Redesigning a minibinder against ribonuclease H

The starting design was a 91-residue minibinder that rested its strands and loops against ribonuclease H from Metatheria.

Target sequence: MSWKYPPNSYYYDCQSGSSGSQYGQPYQGSEICFTDPETVYIKGACKNNGREGAQGGIGTCWGPNHKFNTSSTFSGRQTNQSASLEAATKGIEQAKAQNKDKITVCTDNQLITQGMNEWIDKWKANDWKTSKNKDVVHKEQFAKLDSMTRDMNVEWKYVPAGSKVEGNTEARRLAKDATRRK

Starting binder: MRVRLRAEIALDGSILIYSDESDTRLFIERDESDGETWVTAELKDIGLRPNPEVESALRRIAEAVIEELARRNGGRVIRISEDMLNVKLAR

In silico complex, binder last:
């Protein structure tokens, strides 16, 4: 039986009580290796998200003390979702700088994983419009990611937020650190 | 007309709410920075299947959740757009 919807997080590795769930275990659907050279964790963060003085930050993590690990600001709209998409873009740029044509991008941002895995071709086929003739949210950033990854084999993998996956934790720390820079 | 909703709750408390009958998603996420905790509820239209009843239900849920968090935590609701609400948690 194949899944036609995103996995339900409270059933696959998420626990909401004391019954038979896998508390404290790594994400069940992935044996993500923090030291896998073909895997990057990306995260965006935004201080004052949605308000004046918003400051976004991005984090990328390729492994412990990896030279490409990044904590930086970015230009453009300062929101949490824009930051996550910029972090994804940075991760792809870093993969290209390493001459990688096959990678896994791990994120706890479901808009990115759904957008890149399920919707990107539908959006392109419909001129980036929804059924209400409005631009798809974050059209410009998604279009950039799509263009950058055409010559690559990219797996977009969801890592549940709050899981103890070390790479995701480090990417989050790097992203949050960047929101403190002036 | 009745709408069927699903909720996915992550370990950090973020929530995704959607319906099999609509391509609109409600994302409820918390963000902790500088000792402050914020919760954002945002509707995103990501596909081609409109469903005004689902969209209305998701908007009402977003408003109810954010207003209840504001009430319980002494926070202030900030409407960023038609599709986005924000609240700072005081605790």
């Amino acid at each position: 039986m194949s899944w036609k919807y995103p996995p339900n997080s409270y059933y696959y590795d998420c626990q909401s009580g004391s019954s038979g769930s896998q508390y404290g275990q790594p994400y069940q659907g992935s044996e993500i290796c923090f030291t896998d050279p073909e895997t990057v964790y990306i995260k965006g963060a935004c201080k004052n998200n949605g308000r004046e003085g918003a400051q976004g930050g991005i984090g990328t993590c390729w492994g412990p003390n990896h030279k490409f690990n990044t904590s930086s600001t970015f230009s453009g709209r300062q929101t949490n979702q824009s930051a996550s998409l910029e972090a994804a873009t940075k991760g792809i740029e870093q993969a290209k700088a390493q001459n990688k044509d096959k990678i896994t991008v791990c994120t706890d941002n479901q808009l990115i994983t759904q957008g890149m895995n399920e919707w990107i071709d539908k959006w392109k086929a419909n001129d980036w419009k929804t059924s209400k003739n409005k631009d798809v949210v974050h059209k410009e950033q998604f279009a950039k990611l799509d263009s950058m990854t055409r010559d690559m084999n990219v797996e977009w993998k969801y890592v549940p937020a709050g899981s103890k996956v070390e790479g995701n934790t480090e990417a989050r720390r790097l992203a949050k650190d960047a929101t403190r820079r002036k | 007309m009745r709408v069927r909703l699903r909720a996915e709750i992550a370990l950090d408390g973020s929530i995704l709410i959607y319906s099999d009958e609509s391509d609109t998603r409600l994302f409820i996420e918390r963000d902790e920075s500088d000792g402050e905790t914020w919760v954002t509820a945002e509707l995103k239209d990501i596909g081609l299947r409109p469903n005004p009843e689902v969209e209305s239900a998701l908007r009402r849920i977003a408003e109810a959740v954010i207003e209840e968090l504001a009430r319980r935590n002494g926070g202030r609701v900030i409407r960023i757009s038609e599709d986005m609400l924000n609240v700072k948690l005081a605790r």

Binder residues A10 to D12 lay along target A161 to S163, and binder D34 paired with target K47 and R180. The binder loop carrying I46 and L48 met target W119, W123, N126 and T130. All structures and binding outcomes here were computed, and none was measured.

1. The first round tried D20E+D34L+E55Q. D20 had no steady contact, while D34 formed salt bridges with target K47 and R180, as E55 did with target K132. So here's the deal with this variant: it was predicted to bind worse. No reliable pose emerged. Removing acids that faced basic residues was a plausible cause, and the starting design stayed.

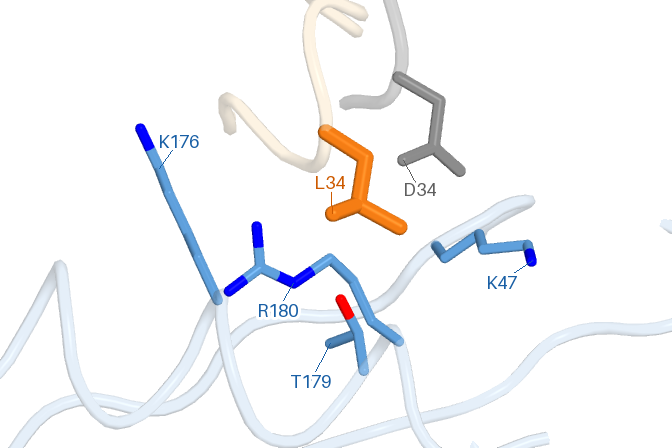
D34L beside target K47 and R180, with the old side chain gray, the new one orange and target residues blue. These views use one predicted model apiece and draw its polar contacts as dashes; the discussion ignores those that don't recur across predictions.

2. Next came S33Y, at a serine that only grazed target K47 and T179. Under S33Y, predicted affinity rose sharply. The tyrosine packed against target A45, C46, K47 and K176 and hydrogen-bonded to the C46 backbone. Its ring probably filled space that serine had left empty, and this became the best design so far.

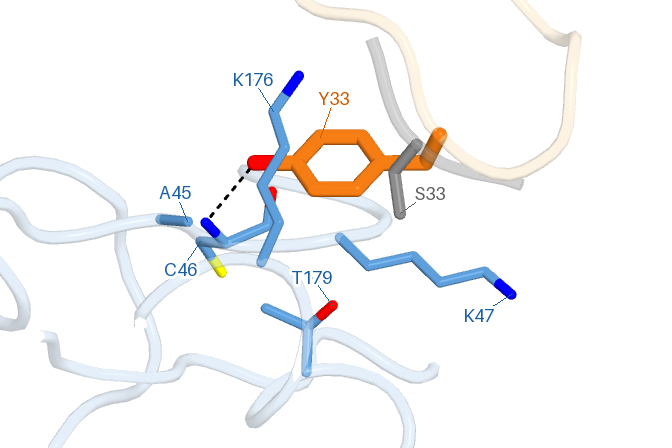
S33Y with target A45, C46, K47 and K176.

3. In A10I+L11K+I78V, the old A10 and L11 lay on target A161 to S163, and I78 brushed target R51. Modelled engagement waned badly, so the set was dropped. I10 and K11 hardly reached the target, V78 had no steady contact, and binder E8 lost its hydrogen bond to target Q110. Bulk at position 10 or charge at 11 may have unseated the loop.

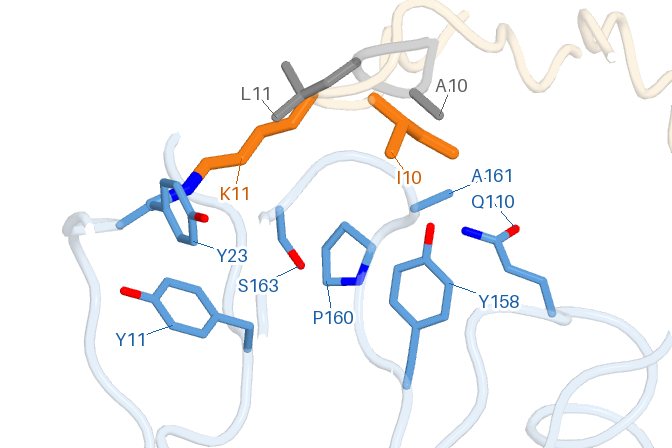
L11K and A10I with target Y158, P160, A161 and S163.

4. I46L altered a residue that sat against target L111 and W119, its backbone hydrogen-bonded to target W123. This variant was predicted to bind better and was kept. Leucine held the same contacts, but the pose shifted: binder R25 gained a salt bridge with target E118, and binder F27 and D45 met target L111 and T130, respectively. Moving the side chain's branch point apparently let the surrounding surface settle better.

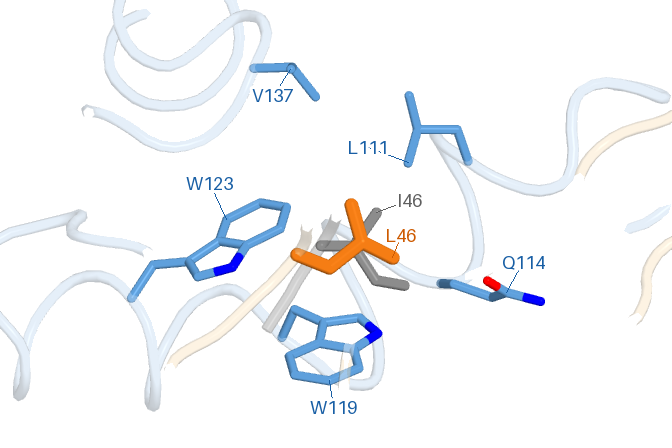
I46L with target L111, W119 and W123.

5. Y33Q+L46A+N86S replaced the tyrosine on target A45 to K47, the leucine on target L111 and W119, and an asparagine skimming target N49 and R51. Expected affinity fell steeply, and nothing was carried forward. In a different pose, Q33 touched only target K47 and T179, and A46 no longer reached target L111. Lost packing at both sites likely contributed.

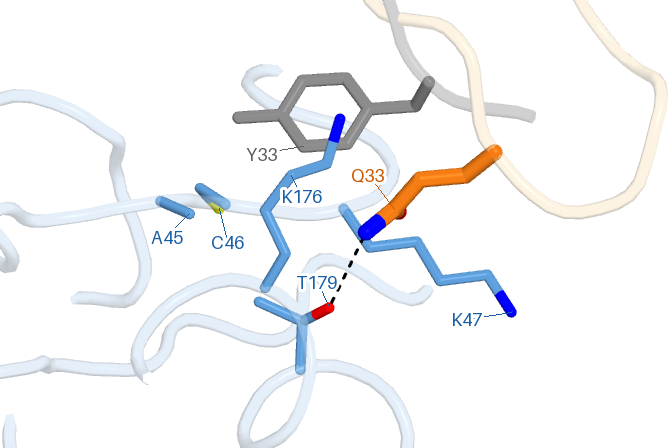
Y33Q with target C46, K47, K176 and T179.

6. Before L48Y+R59Q+M84D, L48 lay across target N126, K129 and T130, R59 had no steady partner, and M84 grazed target N49 and G50. Computed engagement weakened greatly, so the round 4 design stood. Y48 retained only target N126, and binder D45 lost a salt bridge with target K132. The ring may have fitted poorly, though the other substitutions also made the binder more negative.

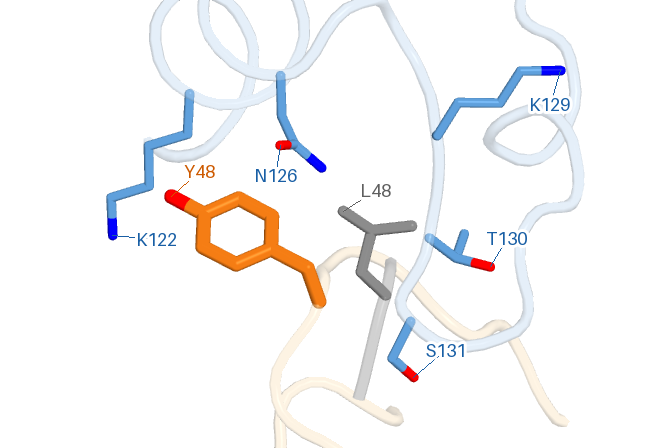
L48Y with target N126, K129 and T130.

7. L46A+I80D+M84R involved the leucine on target L111 and W119, I80 on target G50, and M84 just touching target N49 and G50. The variant was predicted to bind worse and was set aside. A46 again lost target L111, and D80 made only glancing contact. R84 hydrogen-bonded to the target N49 backbone but sat near positively charged target R51. Thinner packing and repulsion could each have mattered.

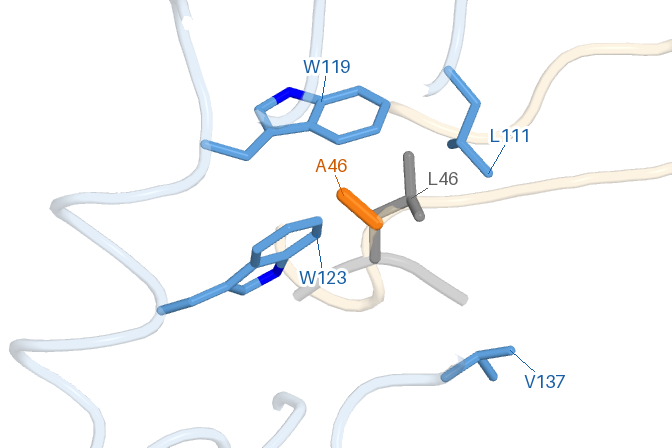
L46A with target L111, W119 and W123.

8. Then came E8F+L11P+N86Q. E8 had hydrogen-bonded to target Q110, L11 had a backbone hydrogen bond with target A161, and N86 scarcely reached target N49 and R51. Under these substitutions, predicted affinity went up, making this the best design so far. F8 met target C14, and P11 gave up the backbone bond but packed against target P160, G162 and S163. Q86 hydrogen-bonded to target R51 and the target N49 backbone. Glutamine's reach and proline's rigidity were both plausible contributors.

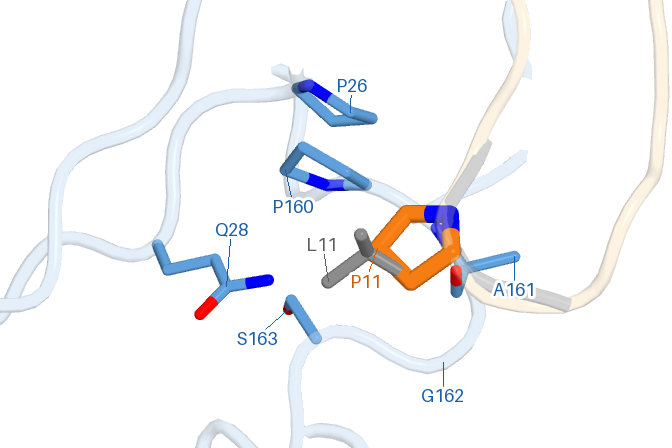
L11P with target P160 to S163, the old binder overlaid on the new pose.

9. P11D swapped out the proline resting on target P160, G162 and S163. Modelled engagement persisted essentially unchanged, and proline stayed. Aspartate, which has the backbone NH that proline lacks, restored the hydrogen bond with target A161 but left P160, perhaps an even trade.

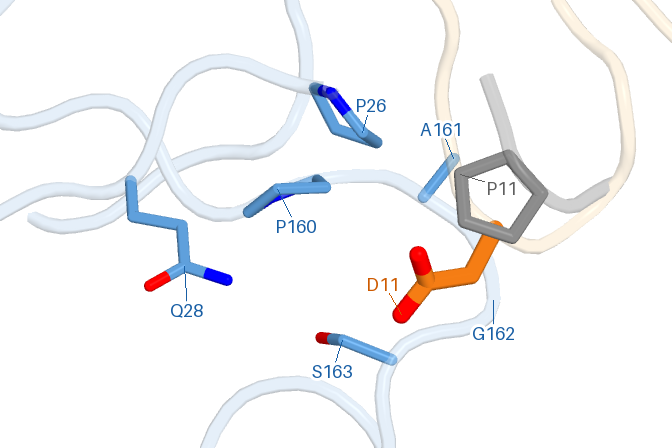
P11D with target P160, A161, G162 and S163.

10. E29P changed a strand residue in only faint contact with target N80. Here the prediction was far worse binding, and E29 remained. There was no dependable pose to inspect. Proline interrupts a sheet's hydrogen bonding, so it probably distorted the strand that also carried binder Y33.

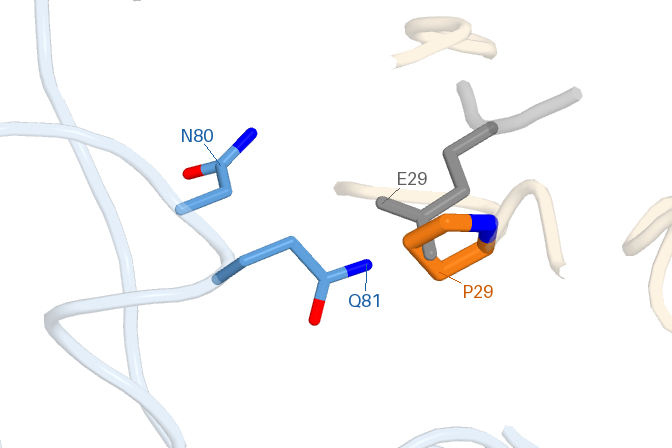
E29P with target N80 and Q81.

11. F8Y+L16P+L48M altered F8 on target C14, L16 on target Q110, and L48 on target N126 and T130. Under this combination, computed affinity dropped sharply, and it was discarded. P16 and M48 kept those partners, but Y8 merely brushed target Y158, and binder A10 and P11 slipped off target A161 and P160, respectively. Another strand proline was the natural suspect, though it was not tested alone.

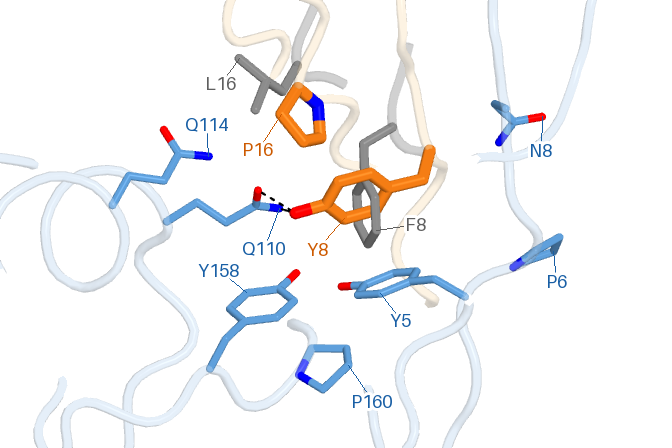
F8Y and L16P with target Q110, Q114 and Y158.

12. D45Y replaced an aspartate that touched target T130 and formed a salt bridge with target K132. Predicted engagement stayed about level, so D45 was retained. Tyrosine lay against both residues, and that packing may have offset the lost charge pairing.

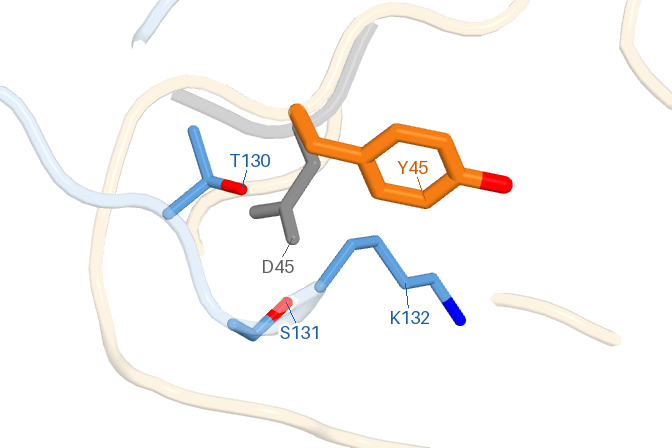
D45Y with target T130, S131 and K132.

13. P11Y returned to the proline on target P160, G162 and S163. This variant was expected to bind about the same and was not adopted. Tyrosine kept those contacts, reached target P26 and regained the backbone bond with target A161. The contacts did not explain why this brought no gain.

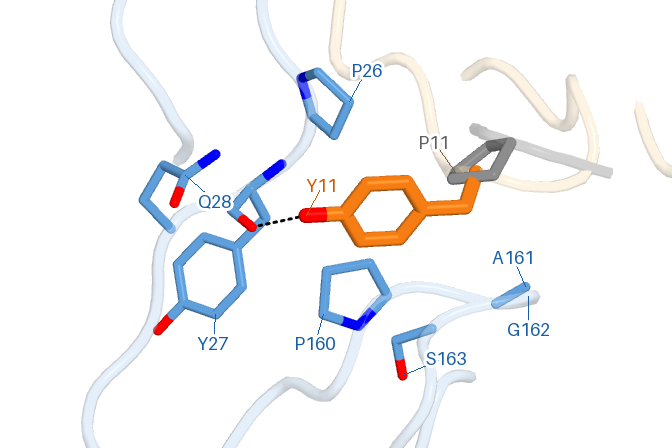
P11Y with target P26 and P160 to S163.

14. R6T shortened an arginine that just skimmed target Q15. Under R6T, modelled affinity held steady, and R6 stayed. Threonine had no stable partner, and binder F8 left target C14, as it also had in rounds 9, 12 and 13. Neither contact seemed to contribute much.

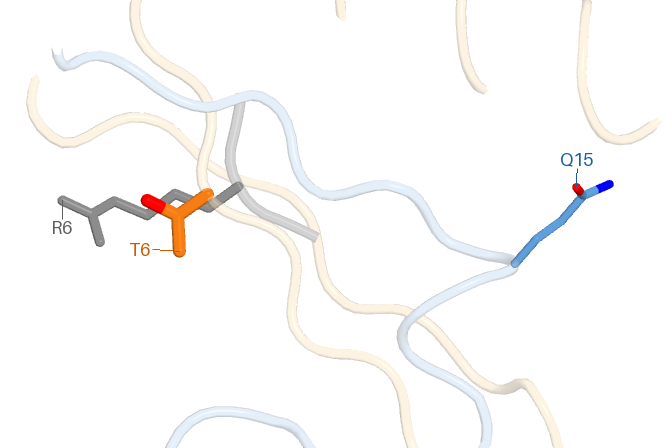
R6T with target Q15.

15. In I15A+K44L+I66L, only K44 had a steady partner, target L111. Predicted engagement intensified, giving a new best design so far. L44 stayed on target L111, A15 grazed target Q110, and L66 made no steady contact. Binder A10, L16 and E29 gained target P160, Q114 and Q81, respectively. Leucine plausibly suited its nonpolar neighbour better than lysine, but the other substitutions could have adjusted the fold.

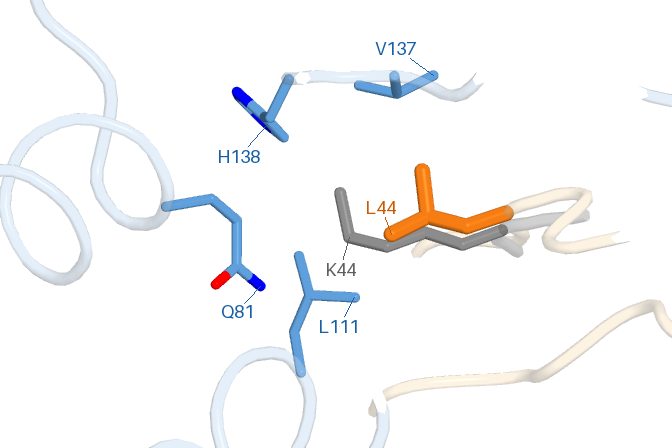
K44L with target Q81, L111, V137 and H138.

16. P11N replaced the proline, which by then sat on target P160 and G162. The prediction was about the same binding, so proline was kept. Asparagine recovered the backbone bond with target A161 and touched S163 while leaving P160, apparently much the same trade as aspartate made.

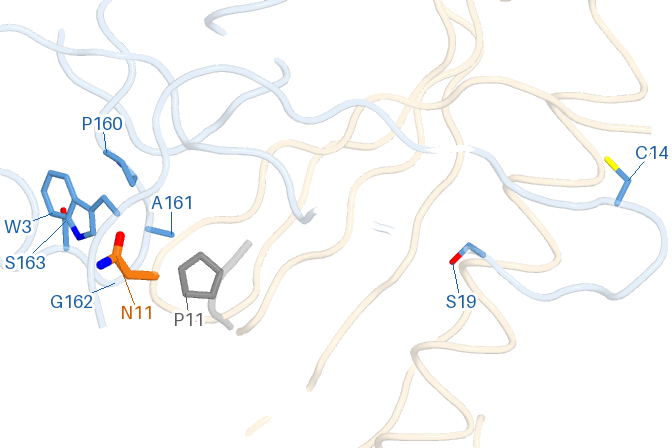
P11N with target P160, A161, G162 and S163.

17. A7D+Y18I+D45E changed A7 and Y18, neither in steady contact, and D45, which lay on target T130. Under these substitutions, expected affinity held steady, and none was kept. D7 met target Y10, while E45 packed against target T130 and K132 and hydrogen-bonded to S131. The new polar contacts may only have repaid the cost of displacing water.

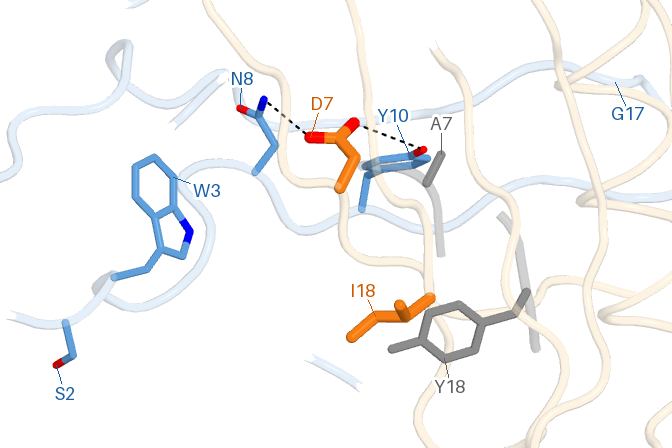
A7D and Y18I with target W3, N8 and Y10.

The best design overall came from round 15 and carried E8F+L11P+I15A+S33Y+K44L+I46L+I66L+N86Q. It was predicted to bind far better than the start, with a confidently modelled interface.

Final binder: MRVRLRAFIAPDGSALIYSDESDTRLFIERDEYDGETWVTAELLDLGLRPNPEVESALRRIAEAVLEELARRNGGRVIRISEDMLQVKLAR

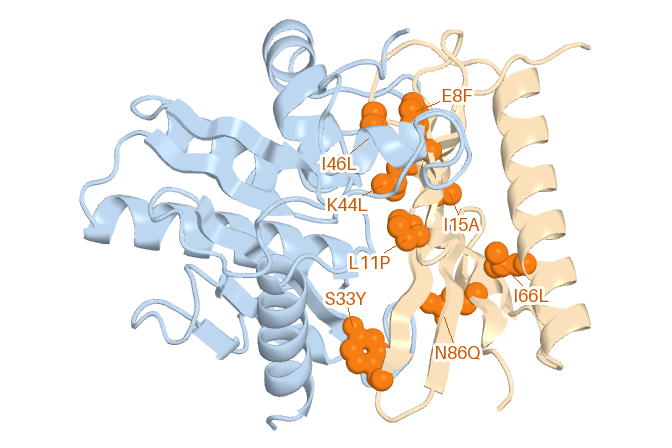
The final complex, with the target pale blue, the binder pale orange and side chains that differ from the start as orange spheres.

The predictions most clearly favored tyrosine at binder position 33, against target A45 to K47 and K176, and leucine at 46, beside target W119 and W123. Each helped as a lone substitution. Leucine at 44 against target L111 and glutamine at 86 reaching target N49 and R51 were favored only within combinations. Grouped substitutions also suggested keeping an acid at 34 for target K47 and R180, a small residue at 10, and aliphatic side chains at 48 and 80.

Binder position 11 accepted proline, aspartate, tyrosine or asparagine, and position 45 was also tolerant, so extra contacts there brought no predicted benefit. The predictions disfavored proline in the strands, clearly at 29 and possibly at 16, along with combinations that shrank 33 or 46, removed the acids facing basic target residues, or put new charges beside target N49 to R51.